# Shaping a nanobody against holo-[acyl-carrier-protein] synthase

The starting design was a 116-residue nanobody directed at a bacterial holo-[acyl-carrier-protein] synthase. All structures and binding effects described here were computed, not measured.

Target sequence: MRVGCDIIAISRIEKIHSRHGKNFLDKFLNPKEQILIKNPATLAGLWAAKEAASKALGVGICELCSFFDIEISKDEKNAPKLKYSQKITKDFNITQTSLSISHDNGFAIAIVAVV

Starting nanobody: QVQLQESGGGLVQAGGSLRLSCVASGRNFILYAAVWFRQAPGKERKFVAAITDRRTEYAESVKGRFTISRDNAKNTVHLQMNSLKPEDTAVYYCHSLDYKTLKQYWGKGTQVTVSS

Folding the sequences together gives this model.
């Protein structure tokens, strides 16, 4: 089992978003993922989730694992779900993924478990 | 107040085509990013197609049959649906994000019914 974690200040995400606007969103989220944004806290949570997912592989966001190798969605109960690209899934022999996102006191945290 | 209004739904025979439109109205709102979802009776709402300035994206079940496009002059997004199948029967919803405020907007939906 592999685990990755990331924590980020929501204010840092707010500053980047205010400076770069839609270019920031397009940098790390596909159109389907952008509909998950409800406020700066959820935006920060999506960032933390992708960082945590790349850390769970032991690599971080890099040429081996880009933001677009990681897709976040919601299930029918509105719980976050995570899927790696076919290439990553194959290369790391991934059979299961789990994602949890939380926000408190101006921070967003995400935890990813990979089997 | 921003409003999204879908139109173009209806009843069509399998193999037929429909063109859905989503028109945005409201002060200073531009449909820069839009997503179509659909919801069959008793099912969860599912992604169909999305468009931004830089990319389009399609669910596998509609790839090659549906085409999403944007008309910025009319603040409208279209979903051209060809080769329709009974499993495409659903209420189709338009959704958009205001990239400045991060607010989400949903239309009221338009019914698409595909008869066999």
């Amino acid at each position: 089992m592999r685990v990755g974690c990331d924590i980020i200040a929501i204010s840092r995400i707010e500053k980047i978003h205010s400076r770069h606007g839609k270019n920031f969103l397009d940098k790390f989220l596909n159109p389907k993922e952008q509909i998950l944004i409800k406020n700066p806290a959820t935006l920060a949570g999506l960032w933390a989730a992708k960082e945590a997912a790349s850390k769970a592989l032991g690599v971080g966001i890099c040429e081996l694992c880009s933001f677009f190798d990681i897709e976040i969605s919601k299930d029918e109960k509105n719980a976050p779900k995570l899927k790696y690209s076919q290439k990553i899934t194959k290369d790391f022999n991934i059979t299961q993924t789990s994602l949890s996102i939380s926000h408190d006191n101006g921070f967003a945290i995400a935890i990813v478990a990979v089997v | 107040q921003v409003q999204l209004q879908e139109s173009g739904g209806g009843l069509v025979q399998a193999g037929g085509s429909l063109r859905l439109s989503c028109v945005a109205s409201g002060r200073n709102f531009i449909l820069y990013a839009a997503v179509w979802f659909r919801q069959a009776p008793g099912k969860e709402r599912k992604f169909v197609a999305a468009i931004t300035d830089r990319r389009t994206e399609y669910a596998e079940s509609v790839k090659g049959r549906f085409t999403i496009s944007r008309d910025n002059a009319k603040n409208t997004v279209h979903l051209q649906m060809n080769s329709l199948k009974p499993e495409d029967t659903a209420v189709y919803y338009c959704h958009s994000l205001d990239y400045k405020t991060l607010k989400q907007y949903w239309g009221k939906g338009t019914q698409v019914t595909v008869s066999s």

Residues are numbered sequentially along each chain, without an antibody numbering scheme.

The nanobody sat mainly on the helices and loops between the target's His17 and Pro40. In CDR1, its Tyr32 hydrogen-bonded to target Asp26. CDR2 covered target Pro31 and Phe68 and made salt bridges to target Lys22 and Lys32. The binder's Val35, Phe37 and His95 gathered around target Ile35, while CDR3 reached toward target His17 and the loop beginning at Ile37.

Each variant was built on, and compared with, the current lead, meaning the best design up to that point. All substitutions were in the nanobody.

## 1. V35I and R55L

Val35 in CDR1 rested against target Ile35, and Arg55 in CDR2 lay across target Pro31 and Phe68. Replacing both was predicted to impair binding severely. The variant had no reliable modelled pose, so neither substitution could be singled out.

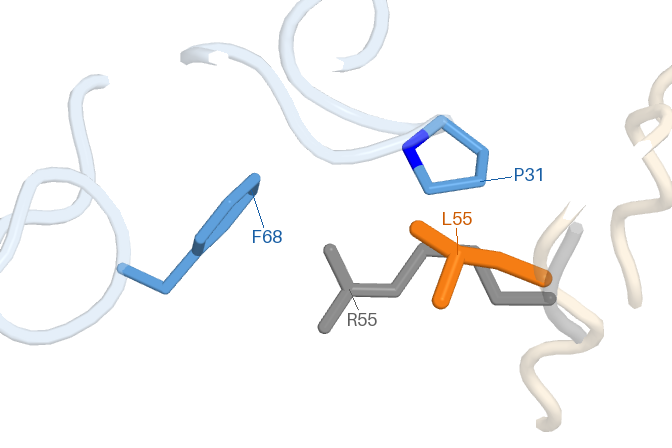
R55L beside target Pro31 and Phe68, with the old side chain in gray, the new one in orange and target residues in blue. The close-ups each come from a single predicted structure, whose polar contacts are dashed; some don't hold up in repeat predictions, and the text doesn't count them.

## 2. Y32V and L102R

Tyr32 leaned on target Lys22 as well as bonding to Asp26, while Leu102 in CDR3 nestled among target His17, Ile37, Asn39 and Pro40. This variant was expected to be a much weaker binder, and its placement was uncertain. Removing a hydrogen-bonding ring and putting a charge in a partly nonpolar patch could each have been costly.

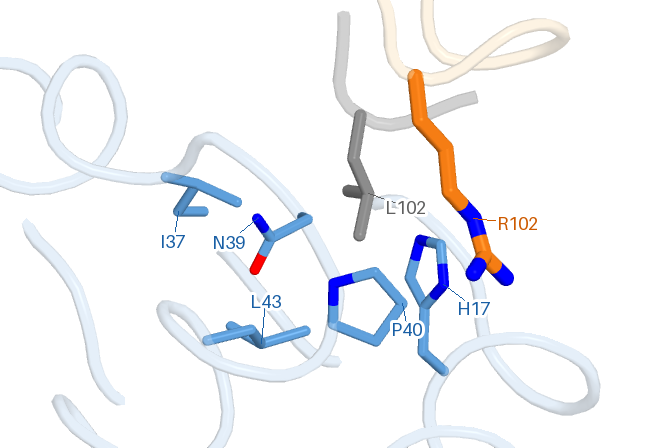
L102R near target His17, Ile37, Pro40 and Leu43, with the variant overlaid on the earlier design's pose.

## 3. D53R and R55K

Both substitutions fell in CDR2, where Asp53 formed a salt bridge with target Lys22 and Arg55 covered target Pro31 and Phe68. Together they were expected to reduce affinity. Lys55 kept the same partners. Arg53 gained a salt bridge to target Asp26 and a hydrogen bond to Asn23, but put a positive charge beside Lys22, which may have outweighed those gains.

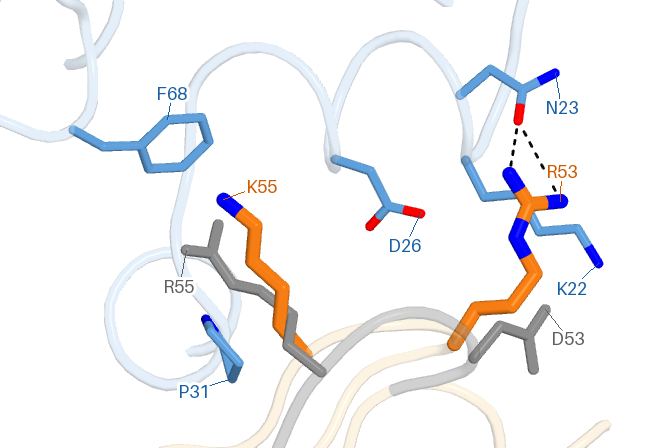
D53R and R55K with target Lys22, Asn23, Asp26, Pro31 and Phe68.

## 4. Y32F and R54K

Tyr32 and Arg54 both contacted target Asp26, the tyrosine through a hydrogen bond. Despite their conservative chemistry, the substitutions were predicted to impair binding. No dependable pose emerged. Phenylalanine lacks tyrosine's hydroxyl and lysine offers fewer hydrogen-bond donors than arginine, so either might have served the aspartate less well.

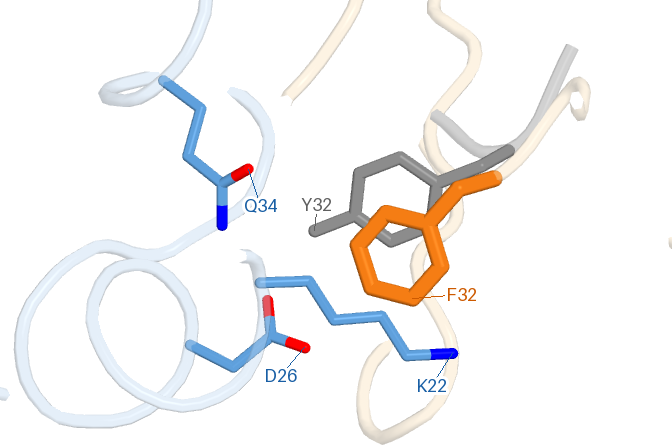
Y32F near target Lys22, Asp26 and Gln34.

## 5. Y32E

Here only Tyr32, the partner of target Lys22 and Asp26, was replaced. The result was expected to be a weaker binder. Its pose was unresolved, but glutamate offers neither a ring to lay against the lysine nor a donor for the aspartate, whose charge it would probably repel.

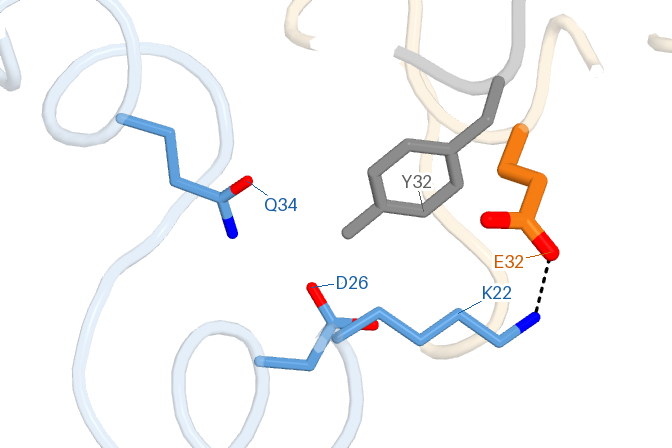
Y32E alongside target Lys22, Asp26 and Gln34.

## 6. Y32R and K100G

Arginine took the place of Tyr32 beside target Lys22 and Asp26, and glycine replaced Lys100, which only grazed target His17. The pair was expected to reduce affinity sharply. Without a trustworthy pose, the loss of the ring could not be separated from any loosening of CDR3 by glycine.

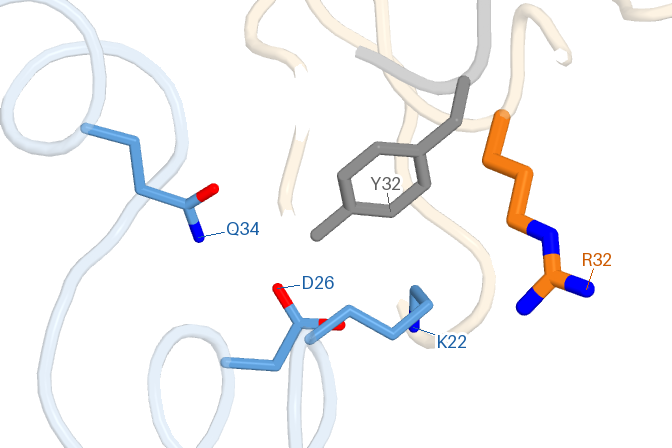
Y32R with target Lys22, Asp26 and Gln34.

## 7. R55S and H95N

These substitutions shortened Arg55, over target Pro31 and Phe68, and His95, against target Ile35. They were predicted to impair binding. The complex could not be modelled with confidence, though small polar residues would plausibly cover those nonpolar surfaces poorly.

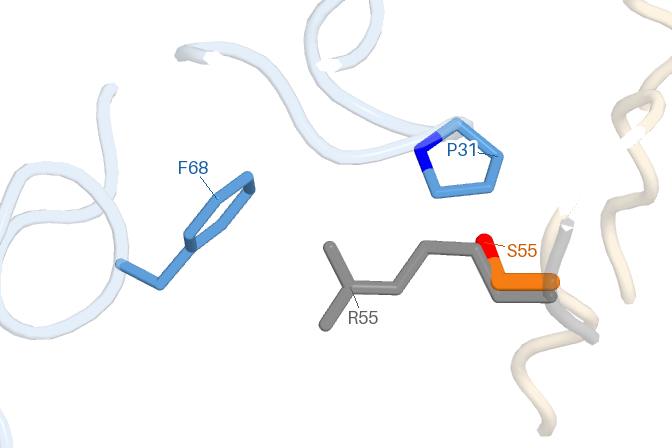
R55S next to target Pro31 and Phe68.

## 8. T56I and L102F

Thr56 in CDR2 had no lasting contact with the target, whereas Leu102 touched target His17, Ile37, Asn39 and Pro40. The variant was expected to be a much stronger binder and became the current lead, carrying both substitutions forward.

Phe102 kept the leucine's partners, Ile56 still made no consistent contact, and the binder's Glu57 lost some packing against target Lys32. A broad aromatic ring may have filled the patch better than leucine, although neither substitution was tested alone.

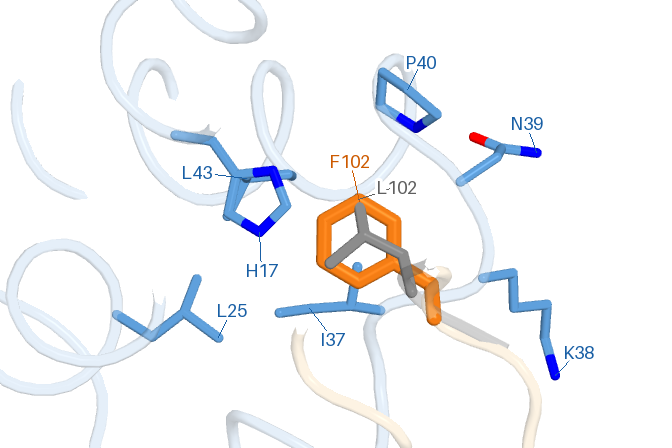
L102F among target His17, Leu25, Ile37, Asn39, Pro40 and Leu43.

## 9. L97V

Leu97 in CDR3 lay against target Ile37. Trimming it to valine was predicted to improve binding, and this variant took over as the current lead. Val97 touched target Ile35 instead. Elsewhere, the binder's Ala33 met target Gln34, its Ala50 met target Lys32, and its Asp53 no longer sat close to the like charge of target Asp26. The shorter side chain may have let the nanobody settle differently.

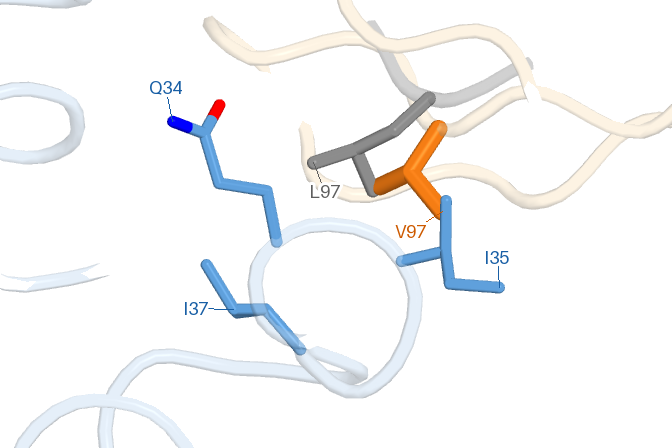
L97V near target Gln34, Ile35 and Ile37.

## 10. Y32R and I51L

Tyr32 now lay against both target Lys22 and Asp26, with its hydrogen bond intact, while Ile51 in CDR2 merely brushed target Pro31. Changing both was expected to reduce affinity greatly. Leu51 remained peripheral. Arg32 formed a salt bridge with target Asp26 and a hydrogen bond to Gln34, but sat close to the positive Lys22. With opposite charges side by side on the target, a charged partner may attract one only by repelling the other.

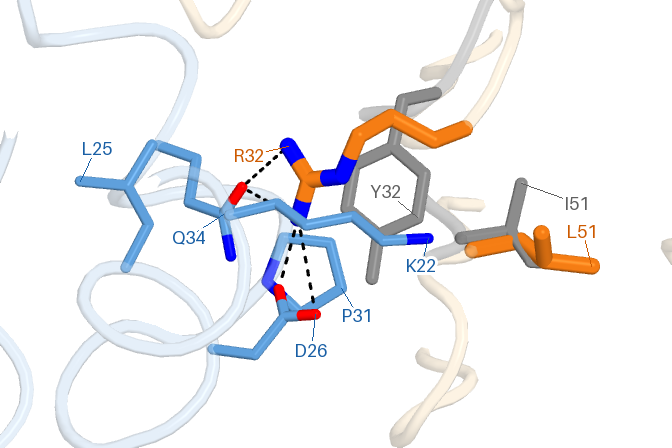
Y32R and I51L with target Lys22, Leu25, Asp26, Pro31 and Gln34.

## 11. A33L

Ala33 in CDR1 touched target Gln34. With leucine there, predicted binding was essentially unchanged, and the current lead stayed in place. Leu33 also reached target Pro31 and Ile35, and the binder's Tyr32 gained a hydrogen bond to target Gln34. However, its Ala50, Arg54 and Arg55 each gave up some packing, so gains and losses may have cancelled.

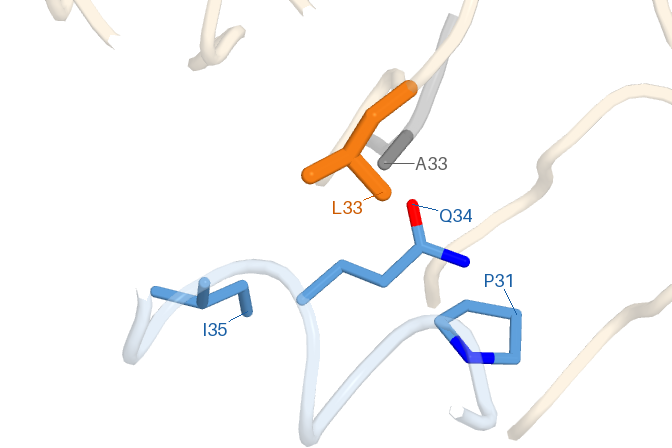
A33L against target Pro31, Gln34 and Ile35.

## 12. V35I

The binder's Val35, in contact with target Ile35, grew by a single carbon. This was predicted to impair binding severely. The new isoleucine kept the same partner, but the binder's Ala33 and Ala50 lost contacts, and its Glu57 lost a hydrogen bond to the backbone of target Lys32. A tight fit at position 35 would explain both this result and that of variant 1.

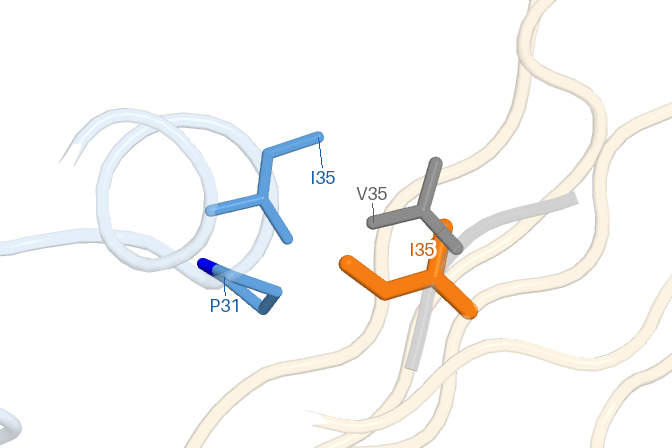
V35I in the binder, beside target Pro31 and Ile35.

## 13. R55G and E57D

Arg55 spanned target Asn30, Pro31 and Phe68. Glu57 packed along target Asn30, Pro31 and Lys32, hydrogen-bonding to Asn30 and the Lys32 backbone. Shortening both gave what was expected to be a far weaker binder. Gly55 hardly reached target Pro31, and Asp57 kept the backbone bond but lost Asn30. The binder's Arg54 picked up target Phe68, apparently without making up for the lost reach.

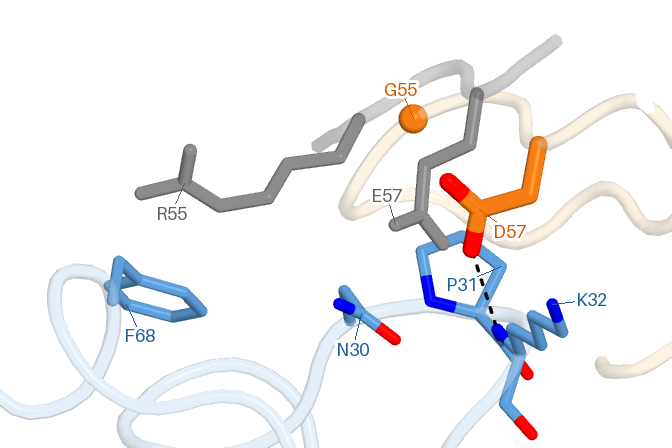
R55G and E57D near target Asn30, Pro31, Lys32 and Phe68.

## 14. Y32F and Y99D

Both tyrosines lay against target Lys22. Tyr32 also bonded to target Asp26, and Tyr99 in CDR3 made a backbone hydrogen bond with target His17. Their replacement was expected to reduce affinity substantially. Phe32 packed against target Lys22, Asp26 and Gln34 without the hydrogen bond, while Asp99 kept its predecessor's contacts. The missing hydroxyl at 32, the missing ring at 99, or both could have been responsible.

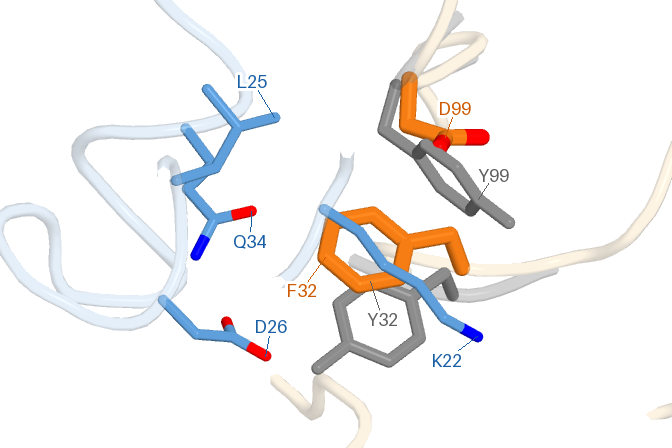
Y32F and Y99D with target Lys22, Leu25, Asp26 and Gln34.

## 15. R55T

This time Arg55, stretched over target Asn30, Pro31 and Phe68, was changed alone. Threonine was predicted to impair binding greatly. It reached only target Pro31, and the binder's Glu57 lost its bond to the target Lys32 backbone. Arginine's long side chain probably mattered as a packing surface, since no salt bridge had been modelled for it.

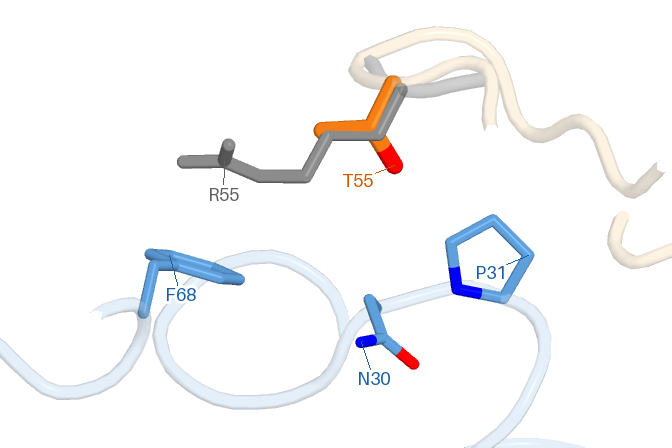
R55T beside target Asn30, Pro31 and Phe68.

## 16. A33L and Q104H

Ala33 touched target Gln34, and Gln104 in CDR3 hydrogen-bonded to the backbone of target Ile35 and Ile37. The combination was expected to enhance affinity, and both substitutions passed into the current lead.

Leu33 again covered target Pro31, Gln34 and Ile35, and the binder's Tyr32 again bonded to target Gln34. His104 retained only the bond to target Ile37. Because A33L alone had made little difference, the gain appeared to require Q104H, by itself or with the leucine. The contacts did not reveal why.

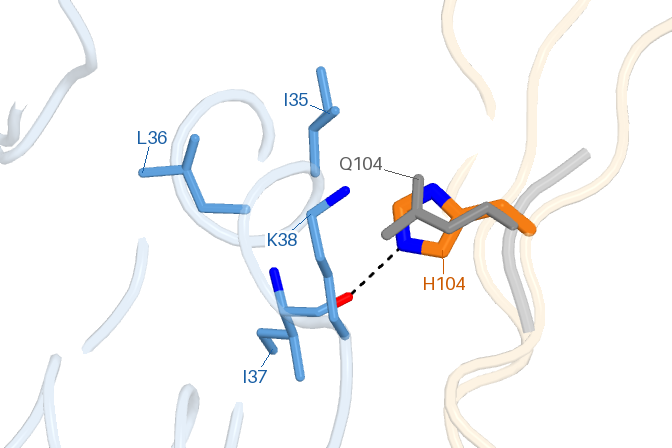
Q104H along target Ile35, Leu36, Ile37 and Lys38.

## 17. R55F and F102S

Arg55 covered target Pro31 and Phe68, while Phe102 sat among target His17, Ile37, Asn39, Pro40 and Leu43. This variant was expected to be a much weaker binder. Phe55 preserved the arginine's contacts and added target Asp26, but Ser102 only skimmed target Ile37, Lys38 and Asn39. The binder's Tyr32 also lost its hold on target Gln34. The vacated patch at 102 seemed the likelier cause, though R55F may have contributed.

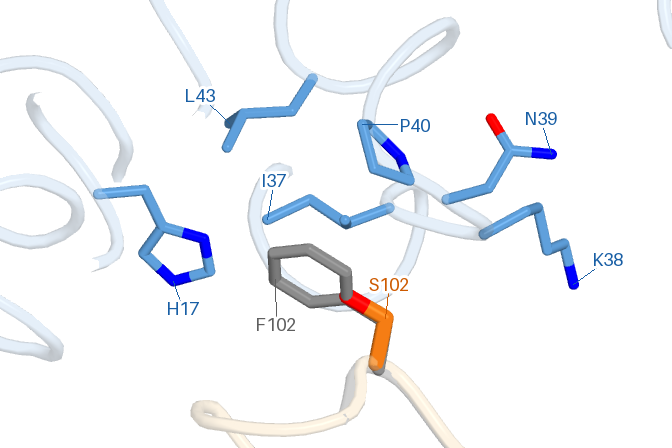
F102S with target His17, Ile37, Lys38, Asn39, Pro40 and Leu43.

## 18. F102P

Proline alone replaced Phe102, whose ring reached from target His17 to Leu43. The substitution was predicted to impair binding. Pro102 rested on target Ile37, Lys38 and Asn39 but lost His17, Pro40 and Leu43. A compact nonpolar residue apparently could not span this patch, and proline may also have constrained the loop.

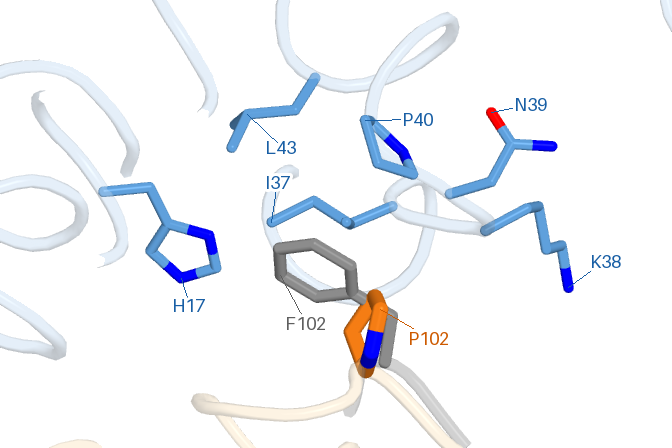
F102P near target His17, Ile37, Lys38, Asn39, Pro40 and Leu43.

## The final design

The best design was variant 16, which carried A33L, T56I, L97V, L102F and Q104H. It was expected to be a much stronger binder than the starting nanobody, and its interface was modelled with confidence.

Final nanobody: QVQLQESGGGLVQAGGSLRLSCVASGRNFILYLAVWFRQAPGKERKFVAAITDRRIEYAESVKGRFTISRDNAKNTVHLQMNSLKPEDTAVYYCHSVDYKTFKHYWGKGTQVTVSS

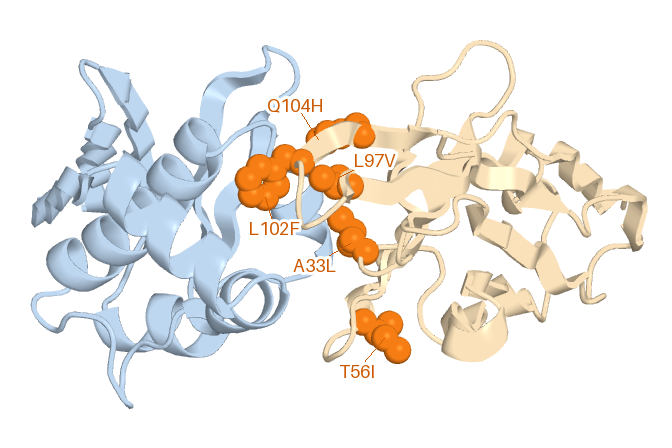
The final complex, with the target in pale blue, the binder in pale orange and side chains that differ from the start as orange spheres.

## What this target wants from a binder

The predictions favored a large nonpolar residue at binder position 102, with phenylalanine spanning target His17, Ile37, Pro40 and Leu43. Around target Ile35, they favored a close fit without crowding: valine over isoleucine at binder position 35 and over leucine at 97, with framework Phe37 and Phe47 completing the cover. Leucine was tolerated at binder position 33 and accompanied a predicted gain when paired with His104, which bonded to the target backbone.

At target Lys22 and Asp26, the predictions favored tyrosine at binder position 32, a neutral ring able to pack and donate a hydrogen bond. The binder's Asp53 and Arg54 supplied the matching charges, and its Tyr99 added packing. Over target Pro31 and Phe68, they favored the long Arg55, with Glu57 bonding to the target backbone nearby. Every variant that altered position 32 or 55 was predicted to bind more weakly, although most carried a second substitution.

The changes to avoid, on these predictions, were a charge at binder position 32, extra bulk at 35, and short side chains at 55 or 102.